# Shaping an antibody Fv against acyl carrier protein

An arginine, long and positively charged, follows a proline and a valine in a helix of our target, acyl carrier protein from Alphaproteobacteria. The binder is an antibody Fv with two chains, VH and VL.

Target sequence: MTMEPSVIRQGLETIGMGPVRLNCALEGAELFGSAGLLNSLELVQFITALCELTRIDVEDFIHGGPEGLQGIFANVTALGSFLGTRLSMAMEA

Starting design: VH: EVQLVESGGGLVQPGGSLRLSCAASGFLISNNAIHWVRQAPGKGLEWVASINARNGKTYYADSVKGRFTISADTSKNTAYLQMNSLRAEDTAVYYCARESIINGDVVFDYWGQGTLVTVSS VL: DIQMTQSPSSLSASVGDRVTITCRASQSISNELAWYQQKPGKAPKLLIYSASSLQSGVPSRFSGSRSGTDFTLTISSLQPEDFATYYCQQLDSLPLTFGQGTKVEIK

Structure prediction before any mutation:
């Protein structure tokens, strides 16, 4: 798991995810996909919250390639890696 | 076919101990959380404890904290409830239930048939 | 802890009647509510999850709805096999809590 759990937690809390579902997500449950915790509406809301928290452009989430949103939002580990990469690249540039 | 089978119930004196088993088939408990829910005779349902078998995290109702311990053995596909310092108010049918995520929500989609625990002098 | 207040505690109805059972949560639980049917000597059976979603294999005469913290289970045309006790359960927060139950008796 990446070291960005506070941003992911804040984003999930912002969209109104209750404590039980939040714990499931943070413990590694699928976020978006066939058995995922987020439906399409919640995913859009979550992306909006993450963009506000991280200043990452919404286009970076949407244009992630053939497995884009499902890959980025597979679980908190995958999302943390995506966020860490974007924040790391901005800092070193 | 998904099945949960409880066992280990019986008659025990106050202060005694019992260990309940919840044997799962048709799915791997390592992919789900398992819950214990009890029902005193003629009464409603009360959540008791849960375990996420993948990471071993456990949660307990206040009424049983310090006395009951939930655990899982993924090699036997079985969850356990160790009940110590039993009291008369612990008398109940104990069910195990599978927690699943369906359409983004947590649900108890399969239940065992229960095992009776009677705590009496 | 979230209290689930279920009403009525019991009711009698005839085959074919429309039956309505309600649960009120003591605080917001979003849509994190399930309805169960329990027949004597049997384990609870899931009917409705997410407040209004029908579980696979459950007859369409069962439906669930939400208005704020008030949740309703409806049986549109009661059948003889619907004689049972019904429970709501909130799954928003630990400890998970159930309503007290509603016993449905067929006249």
């Amino acid at each position: 798991m990446t070291m960005e759990p506070s941003v992911i937690r804040q984003g999930l809390e912002t969209i109104g995810m209750g404590p039980v579902r939040l714990n499931c997500a943070l413990e590694g449950a699928e976020l978006f996909g066939s058995a995922g915790l987020l439906n399409s509406l919640e995913l859009v809301q979550f992306i909006t919250a993450l963009c506000e928290l991280t200043r990452i452009d919404v286009e970076d989430f949407i244009h992630g390639g053939p497995e884009g949103l499902q890959g980025i939002f597979a679980n908190v580990t995958a999302l943390g890696s995506f966020l860490g990469t974007r924040l790391s690249m901005a800092m070193e540039a | 076919e998904v099945q949960l089978v409880e066992s280990g119930g019986g008659l025990v004196q106050p202060g005694g101990s019992l260990r309940l088993s919840c044997a799962a088939s048709g799915f791997l408990i390592s992919n789900n959380a398992i819950h214990w829910v009890r029902q005193a005779p003629g009464k409603g349902l009360e959540w008791v404890a849960s375990i996420n078998a993948r990471n071993g995290k456990t949660y307990y109702a206040d009424s049983v904290k310090g006395r009951f311990t939930i655990s899982a053995d993924t090699s036997k596909n079985t969850a356990y409830l160790q009940m110590n310092s039993l009291r008369a108010e612990d008398t109940a049918v104990y069910y195990c239930a599978r927690e699943s995520i369906i359409n983004g929500d947590v649900v108890f989609d399969y239940w065992g048939q229960g095992t009776l625990v009677t705590v009496s002098s | 802890d979230i209290q689930m207040t279920q009403s009525p505690s019991s009711l009698s109805a005839s085959v074919g009647d429309r039956v309505t059972i309600t649960c009120r949560a003591s605080q917001s639980i979003s849509n994190e509510l399930a309805w169960y049917q329990q027949k004597p000597g049997k384990a609870p059976k899931l009917l409705i999850y997410s407040a209004s979603s029908l579980q696979s294999g459950v007859p369409s005469r069962f439906s669930g709805s939400r208005s704020g913290t008030d949740f309703t289970l409806t049986i549109s045309s009661l059948q003889p096999e619907d004689f049972a006790t019904y429970y709501c359960q909130q799954l928003d927060s630990l400890p998970l809590t159930f309503g007290q139950g509603t016993k449905v008796e067929i006249k």

All structures and binding effects here are model predictions, so experiments might show something different. Residues marked VH or VL belong to the binder and all others to the target, with numbering sequential along each chain. Each variant is built on and compared with the current lead, initially the starting design.

## 1. VH Asn55 to His and VL Asp92 to Ser

Would VH Asn55 to His with VL Asp92 to Ser tighten or loosen the grip on the target? Loosen it, the prediction says. These positions, in CDR-H2 and CDR-L3, together lose an amide and a negative charge. Neither the starting design nor the variant can be placed reliably on the target, so contacts offer no explanation. Both mutations are dropped.

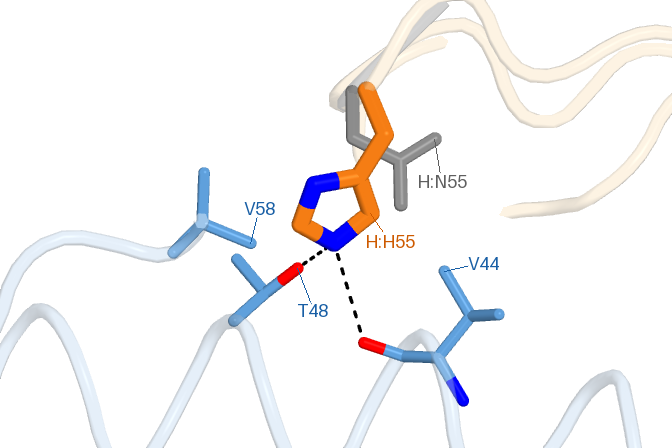
VH Asn55 to His near Val44, Thr48 and Val58, with the old binder laid onto the new pose, the old side chain gray, the new one orange and target residues blue. Throughout, dashed lines are the polar contacts of just the one model drawn; a bond that most other predictions lack is treated as absent in the text.

## 2. VL Asp92 to Ile

Will the target be bound less tightly after VL Asp92 to Ile? Yes, weaker binding is predicted. A branched hydrocarbon replaces a small acid, but the binding geometry remains uncertain, and so does the cause. The aspartate stays.

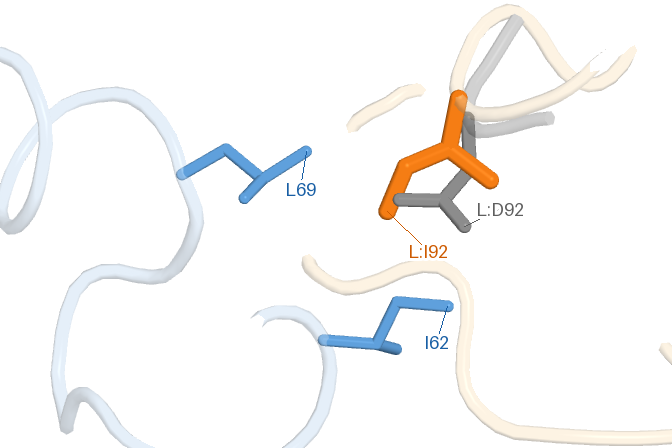
VL Asp92 to Ile near Ile62 and Leu69, with the old binder laid onto the new pose.

## 3. VL Asp92 to His

Is binding worse or better with VL Asp92 to His? Neither; it is computed to be about the same. A defined arrangement does emerge, with the histidine resting against Pro19 and its backbone hydrogen bonding to that of Val20. Plausible contacts need not bring a gain, and the current lead stands.

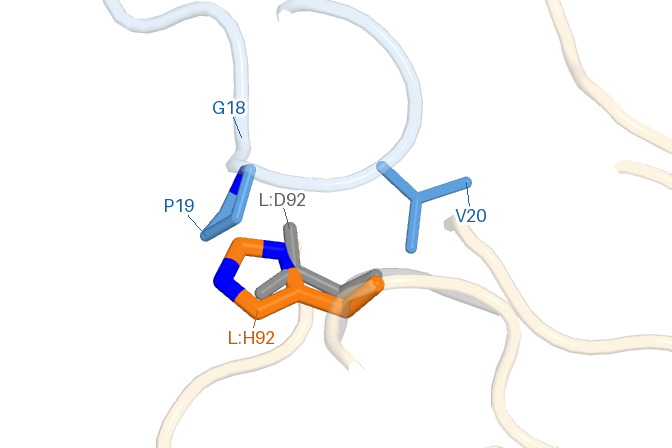
VL Asp92 to His beside Gly18, Pro19 and Val20.

## 4. VL Ser93 to Ile

Would VL Ser93 to Ile strengthen or weaken the hold? Likely neither, by the prediction. The serine in CDR-L3 has no dependable placement, while isoleucine lies against the nonpolar ring of Pro19. The pairing is chemically reasonable but brings no clear benefit, so it is not kept.

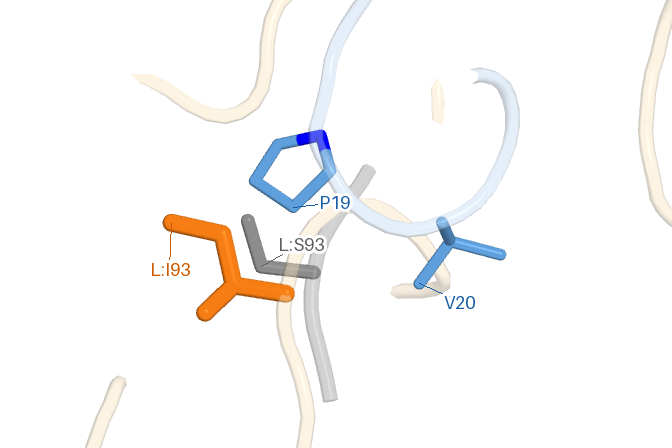
VL Ser93 to Ile beside Pro19 and Val20.

## 5. VL Glu32 to Ile

Will the target be held less tightly after VL Glu32 to Ile? Yes, the modelled hold is weaker. This CDR-L1 position may prefer a polar group, though without a trustworthy geometry for either design that is only a guess. The mutation is discarded.

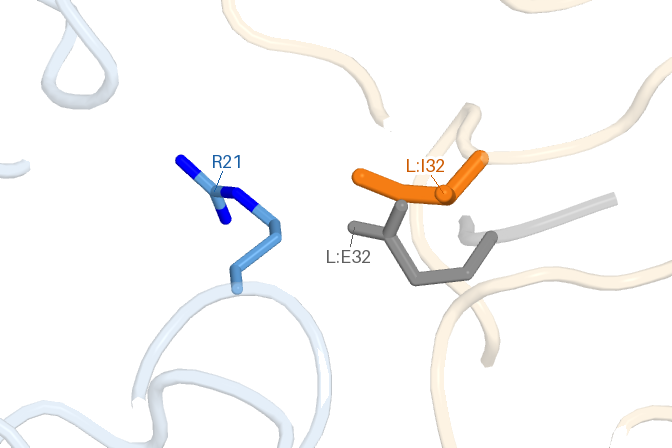
VL Glu32 to Ile, shown with Arg21.

## 6. VH Lys57 to Arg

Does binding get worse or better with VH Lys57 to Arg? Neither; it is expected to change little. The swap preserves a positive charge in CDR-H2, and how the Fv docks is unresolved before and after. Lysine remains.

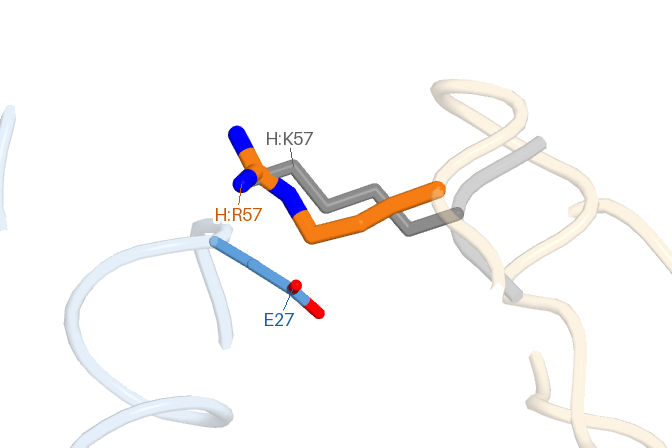
VH Lys57 to Arg, shown with Glu27.

## 7. VL Glu32 to Gln

Would VL Glu32 to Gln tighten or loosen the grip? Tighten it, according to the model. Where the glutamate has no settled placement, glutamine lies against Arg21. Isoleucine also removes the charge yet fares worse, so the polar amide may be what suits this neighbor. This variant becomes the current lead.

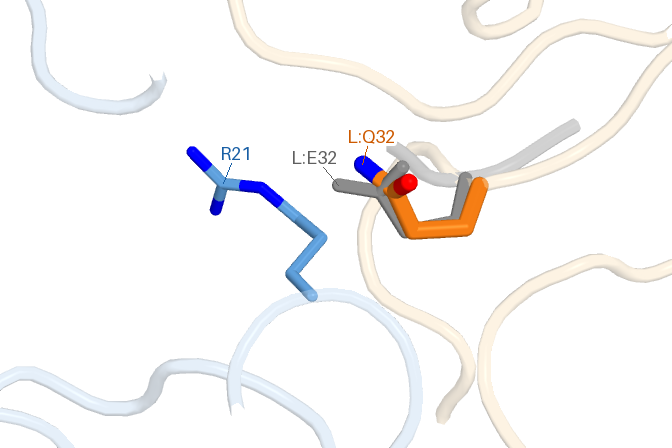
VL Glu32 to Gln beside Arg21.

## 8. VH Asp105 to Gly

Will the target be bound less tightly after VH Asp105 to Gly? No, more tightly, in the prediction. The aspartate in CDR-H3 forms a salt bridge with Arg21, whereas glycine only grazes Leu37. However, VH Asn103 and VH Gly104 gain backbone-to-backbone hydrogen bonds with Ser34 and Gly36, respectively. At Glu27, a hydrogen bond from VH Asn55 appears, while one from VH Tyr59 and packing from VH Lys57 disappear.

Glycine's flexibility may let CDR-H3 settle along the target's loop, repaying the lost salt bridge. The mutation joins the current lead.

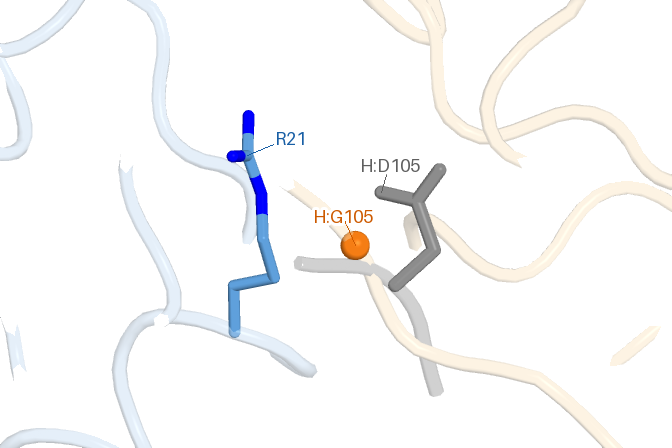
VH Asp105 to Gly beside Arg21.

## 9. VL Asp92 to Ser

Is binding worse or better with VL Asp92 to Ser alone? Far worse, as computed. In the current lead, the aspartate shares a backbone hydrogen bond with Val20; with serine, the Fv no longer docks convincingly. Serine has the same backbone atoms, so that bond alone cannot explain the loss. Perhaps the aspartate side chain helps position CDR-L3, and it stays.

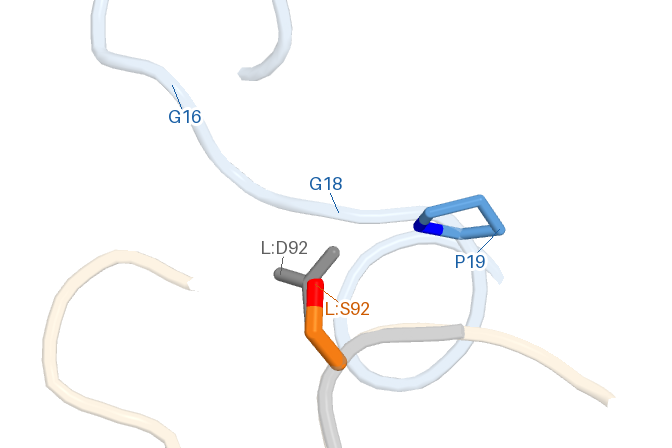
VL Asp92 to Ser near Gly16, Gly18 and Pro19, with the variant laid onto the earlier design's pose.

## 10. VH Gly104 to Phe and VL Leu96 to Tyr

Would VH Gly104 to Phe with VL Leu96 to Tyr strengthen or weaken the hold? Weaken it greatly, the model predicts. Beforehand, the glycine bonds to the Gly36 backbone and the leucine, in CDR-L3, brushes Val20. Afterward, no reliable arrangement remains. The aromatic rings may crowd the interface, but their effects cannot be separated. Neither is kept.

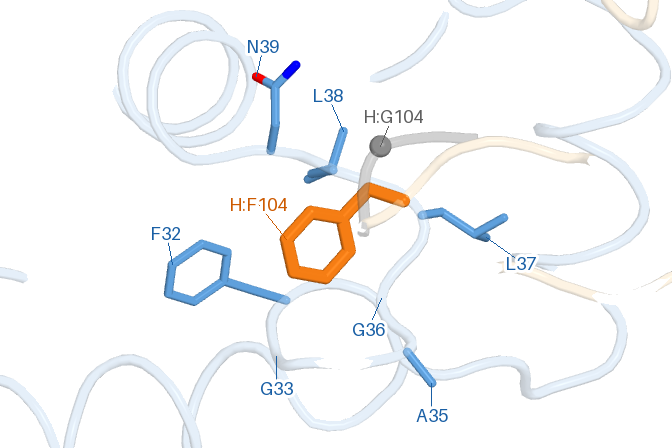
VH Gly104 to Phe near Gly36, Leu37 and Asn39, with the variant laid onto the earlier design's pose.

## 11. VH Glu99 to Phe and VH Asn103 to Arg

Will the target be held less tightly after VH Glu99 to Phe and VH Asn103 to Arg? No, tighter binding is expected. Both lie in CDR-H3. The glutamate scarcely reaches Cys24, while phenylalanine nestles against Val20 and Cys24, although VH Val106 loses its contact with Val20. Arginine keeps the backbone bond to Ser34 and leans on that residue, giving up asparagine's hydrogen bond to the Gly33 backbone and its contact with Asn39.

An aromatic ring plausibly suits this nonpolar helix face better than an acid, but neither mutation is tested alone. Both enter the current lead.

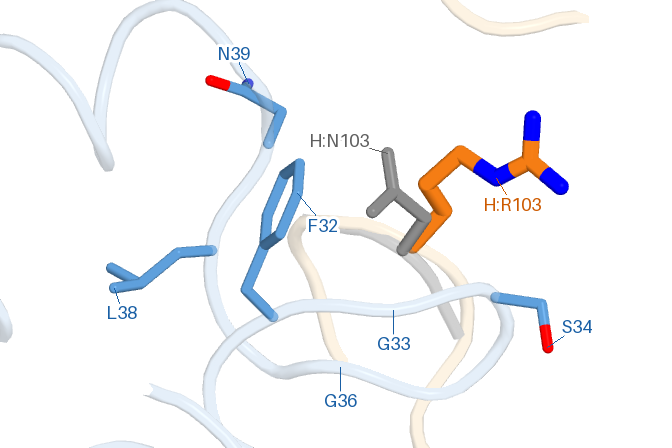
VH Asn103 to Arg near Gly33, Ser34 and Asn39.

## 12. VH Tyr59 to Ile and VH Phe99 to Ile

Is binding worse or better with VH Tyr59 to Ile and VH Phe99 to Ile? Much worse, by the prediction. The tyrosine in CDR-H2 skims Asn23 and the phenylalanine covers Val20 and Cys24, but neither isoleucine keeps a consistent contact. Reach may matter as well as hydrophobicity, though either mutation could be responsible. Both rings stay.

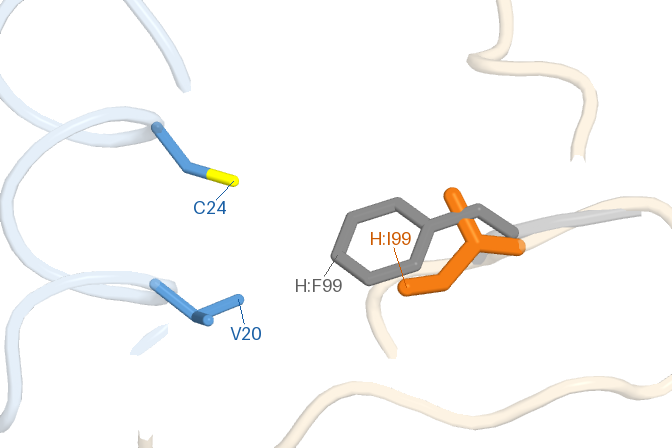
VH Phe99 to Ile, shown with Val20 and Cys24.

## 13. VH Gly104 to Arg

Would VH Gly104 to Arg tighten or loosen the grip? Loosen it sharply, in the model. Arginine retains the backbone hydrogen bond to Arg21 and meets Asn39, but the bond to Gly36 vanishes. VH Ile101 also loses contact with Gly36, and VH Arg103 loses its backbone bond to Ser34. A bulky side chain here probably pries the two loops apart, which also fits the variant carrying phenylalanine at this position. Glycine is retained.

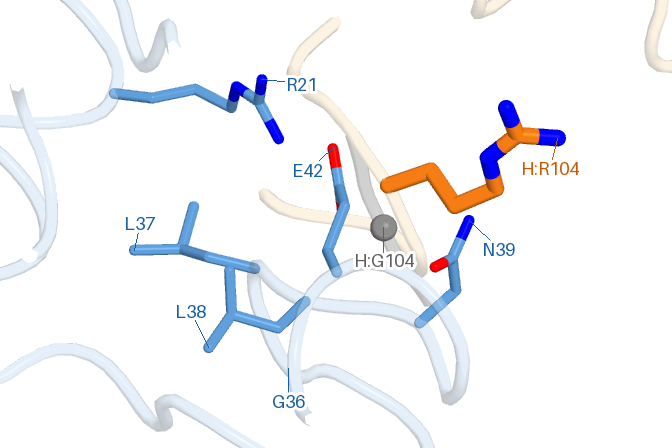
VH Gly104 to Arg near Arg21, Gly36 and Asn39.

## 14. VL Gln32 to Asp

Will the target be bound less tightly after VL Gln32 to Asp? No, about equally tightly, as modelled. Aspartate keeps glutamine's contact with Arg21 and adds a salt bridge, and VH Val106 now meets Arg21 too. The cost of stripping water from the charges may offset their attraction. Negative charge alone therefore seems unlikely to explain glutamate's poorer showing. Glutamine stays.

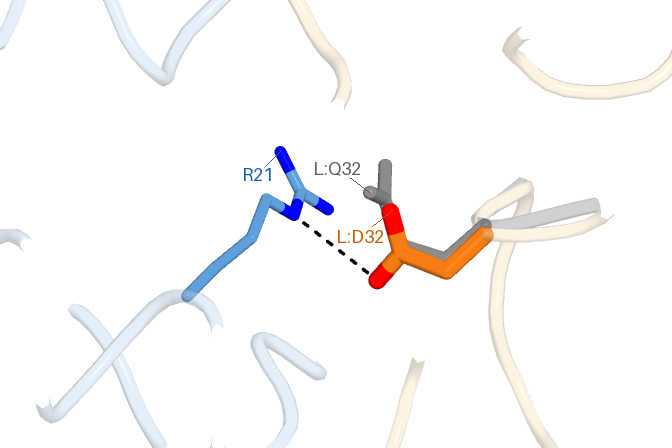
VL Gln32 to Asp beside Arg21.

## 15. VL Ser30 to Gly and VL Asp92 to Trp

Does binding get worse or better with VL Ser30 to Gly and VL Asp92 to Trp? Neither; the prediction is essentially unchanged. In CDR-L1, glycine loses serine's faint contacts with Gly16, Arg21 and Glu42. Tryptophan keeps the backbone bond to Val20 and spreads over Met17, Gly18 and Pro19, but aspartate's hydrogen bond to the Gly18 backbone goes, as does the bond between VH Arg103 and Ser34. Gains and losses may cancel, and neither mutation is adopted.

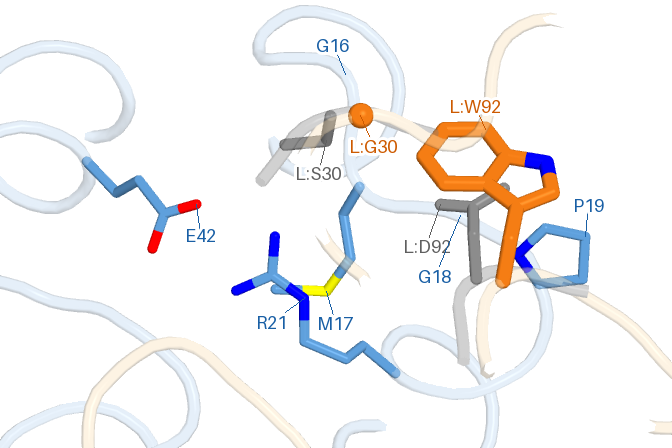
VL Asp92 to Trp and VL Ser30 to Gly near Gly16, Met17, Gly18, Pro19, Arg21 and Glu42.

## What this target wants

The best design is variant 11, predicted to bind far better than the start, with a confidently modelled interface. It carries VL Glu32 to Gln, VH Asp105 to Gly, VH Glu99 to Phe and VH Asn103 to Arg.

Final design: VH: EVQLVESGGGLVQPGGSLRLSCAASGFLISNNAIHWVRQAPGKGLEWVASINARNGKTYYADSVKGRFTISADTSKNTAYLQMNSLRAEDTAVYYCARFSIIRGGVVFDYWGQGTLVTVSS VL: DIQMTQSPSSLSASVGDRVTITCRASQSISNQLAWYQQKPGKAPKLLIYSASSLQSGVPSRFSGSRSGTDFTLTISSLQPEDFATYYCQQLDSLPLTFGQGTKVEIK

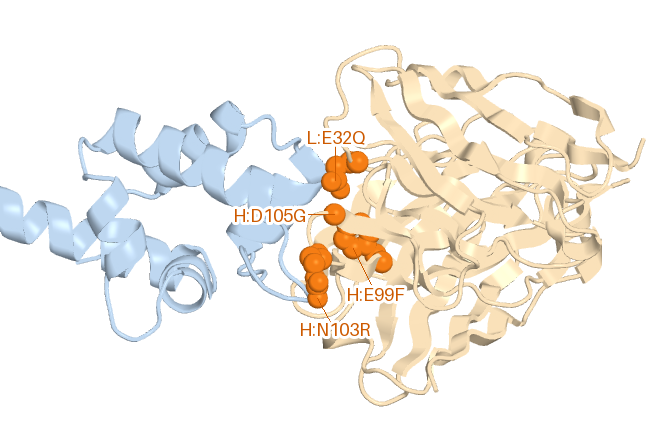
The final complex, with the target pale blue, the binder pale orange and side chains that differ from the start as orange spheres.

Along the target's helix, the predictions favor nonpolar cover for Val20 and Cys24, supplied by VH Phe99, VH Ile101 and VL Leu94, while VL Ser93 rests on Pro19. Beside Arg21 they favor glutamine or aspartate at VL position 32. Glu27 takes hydrogen bonds from VH Asn52 and VH Asn55 and a salt bridge from VH Lys57. At VL position 92, aspartate bonds to the backbone of Gly18 and Val20; histidine and tryptophan appear tolerated in the settings tried, whereas serine and isoleucine are disfavored.

Along the target's loop, the predictions favor close backbone pairing, with VH Arg103 at Ser34, VH Gly104 at Gly36 and a flexible glycine at VH position 105. They argue against bulk at VH position 104, against replacing the rings at VH positions 59 and 99 together with isoleucine, and against assuming that a salt bridge to Arg21 will improve binding.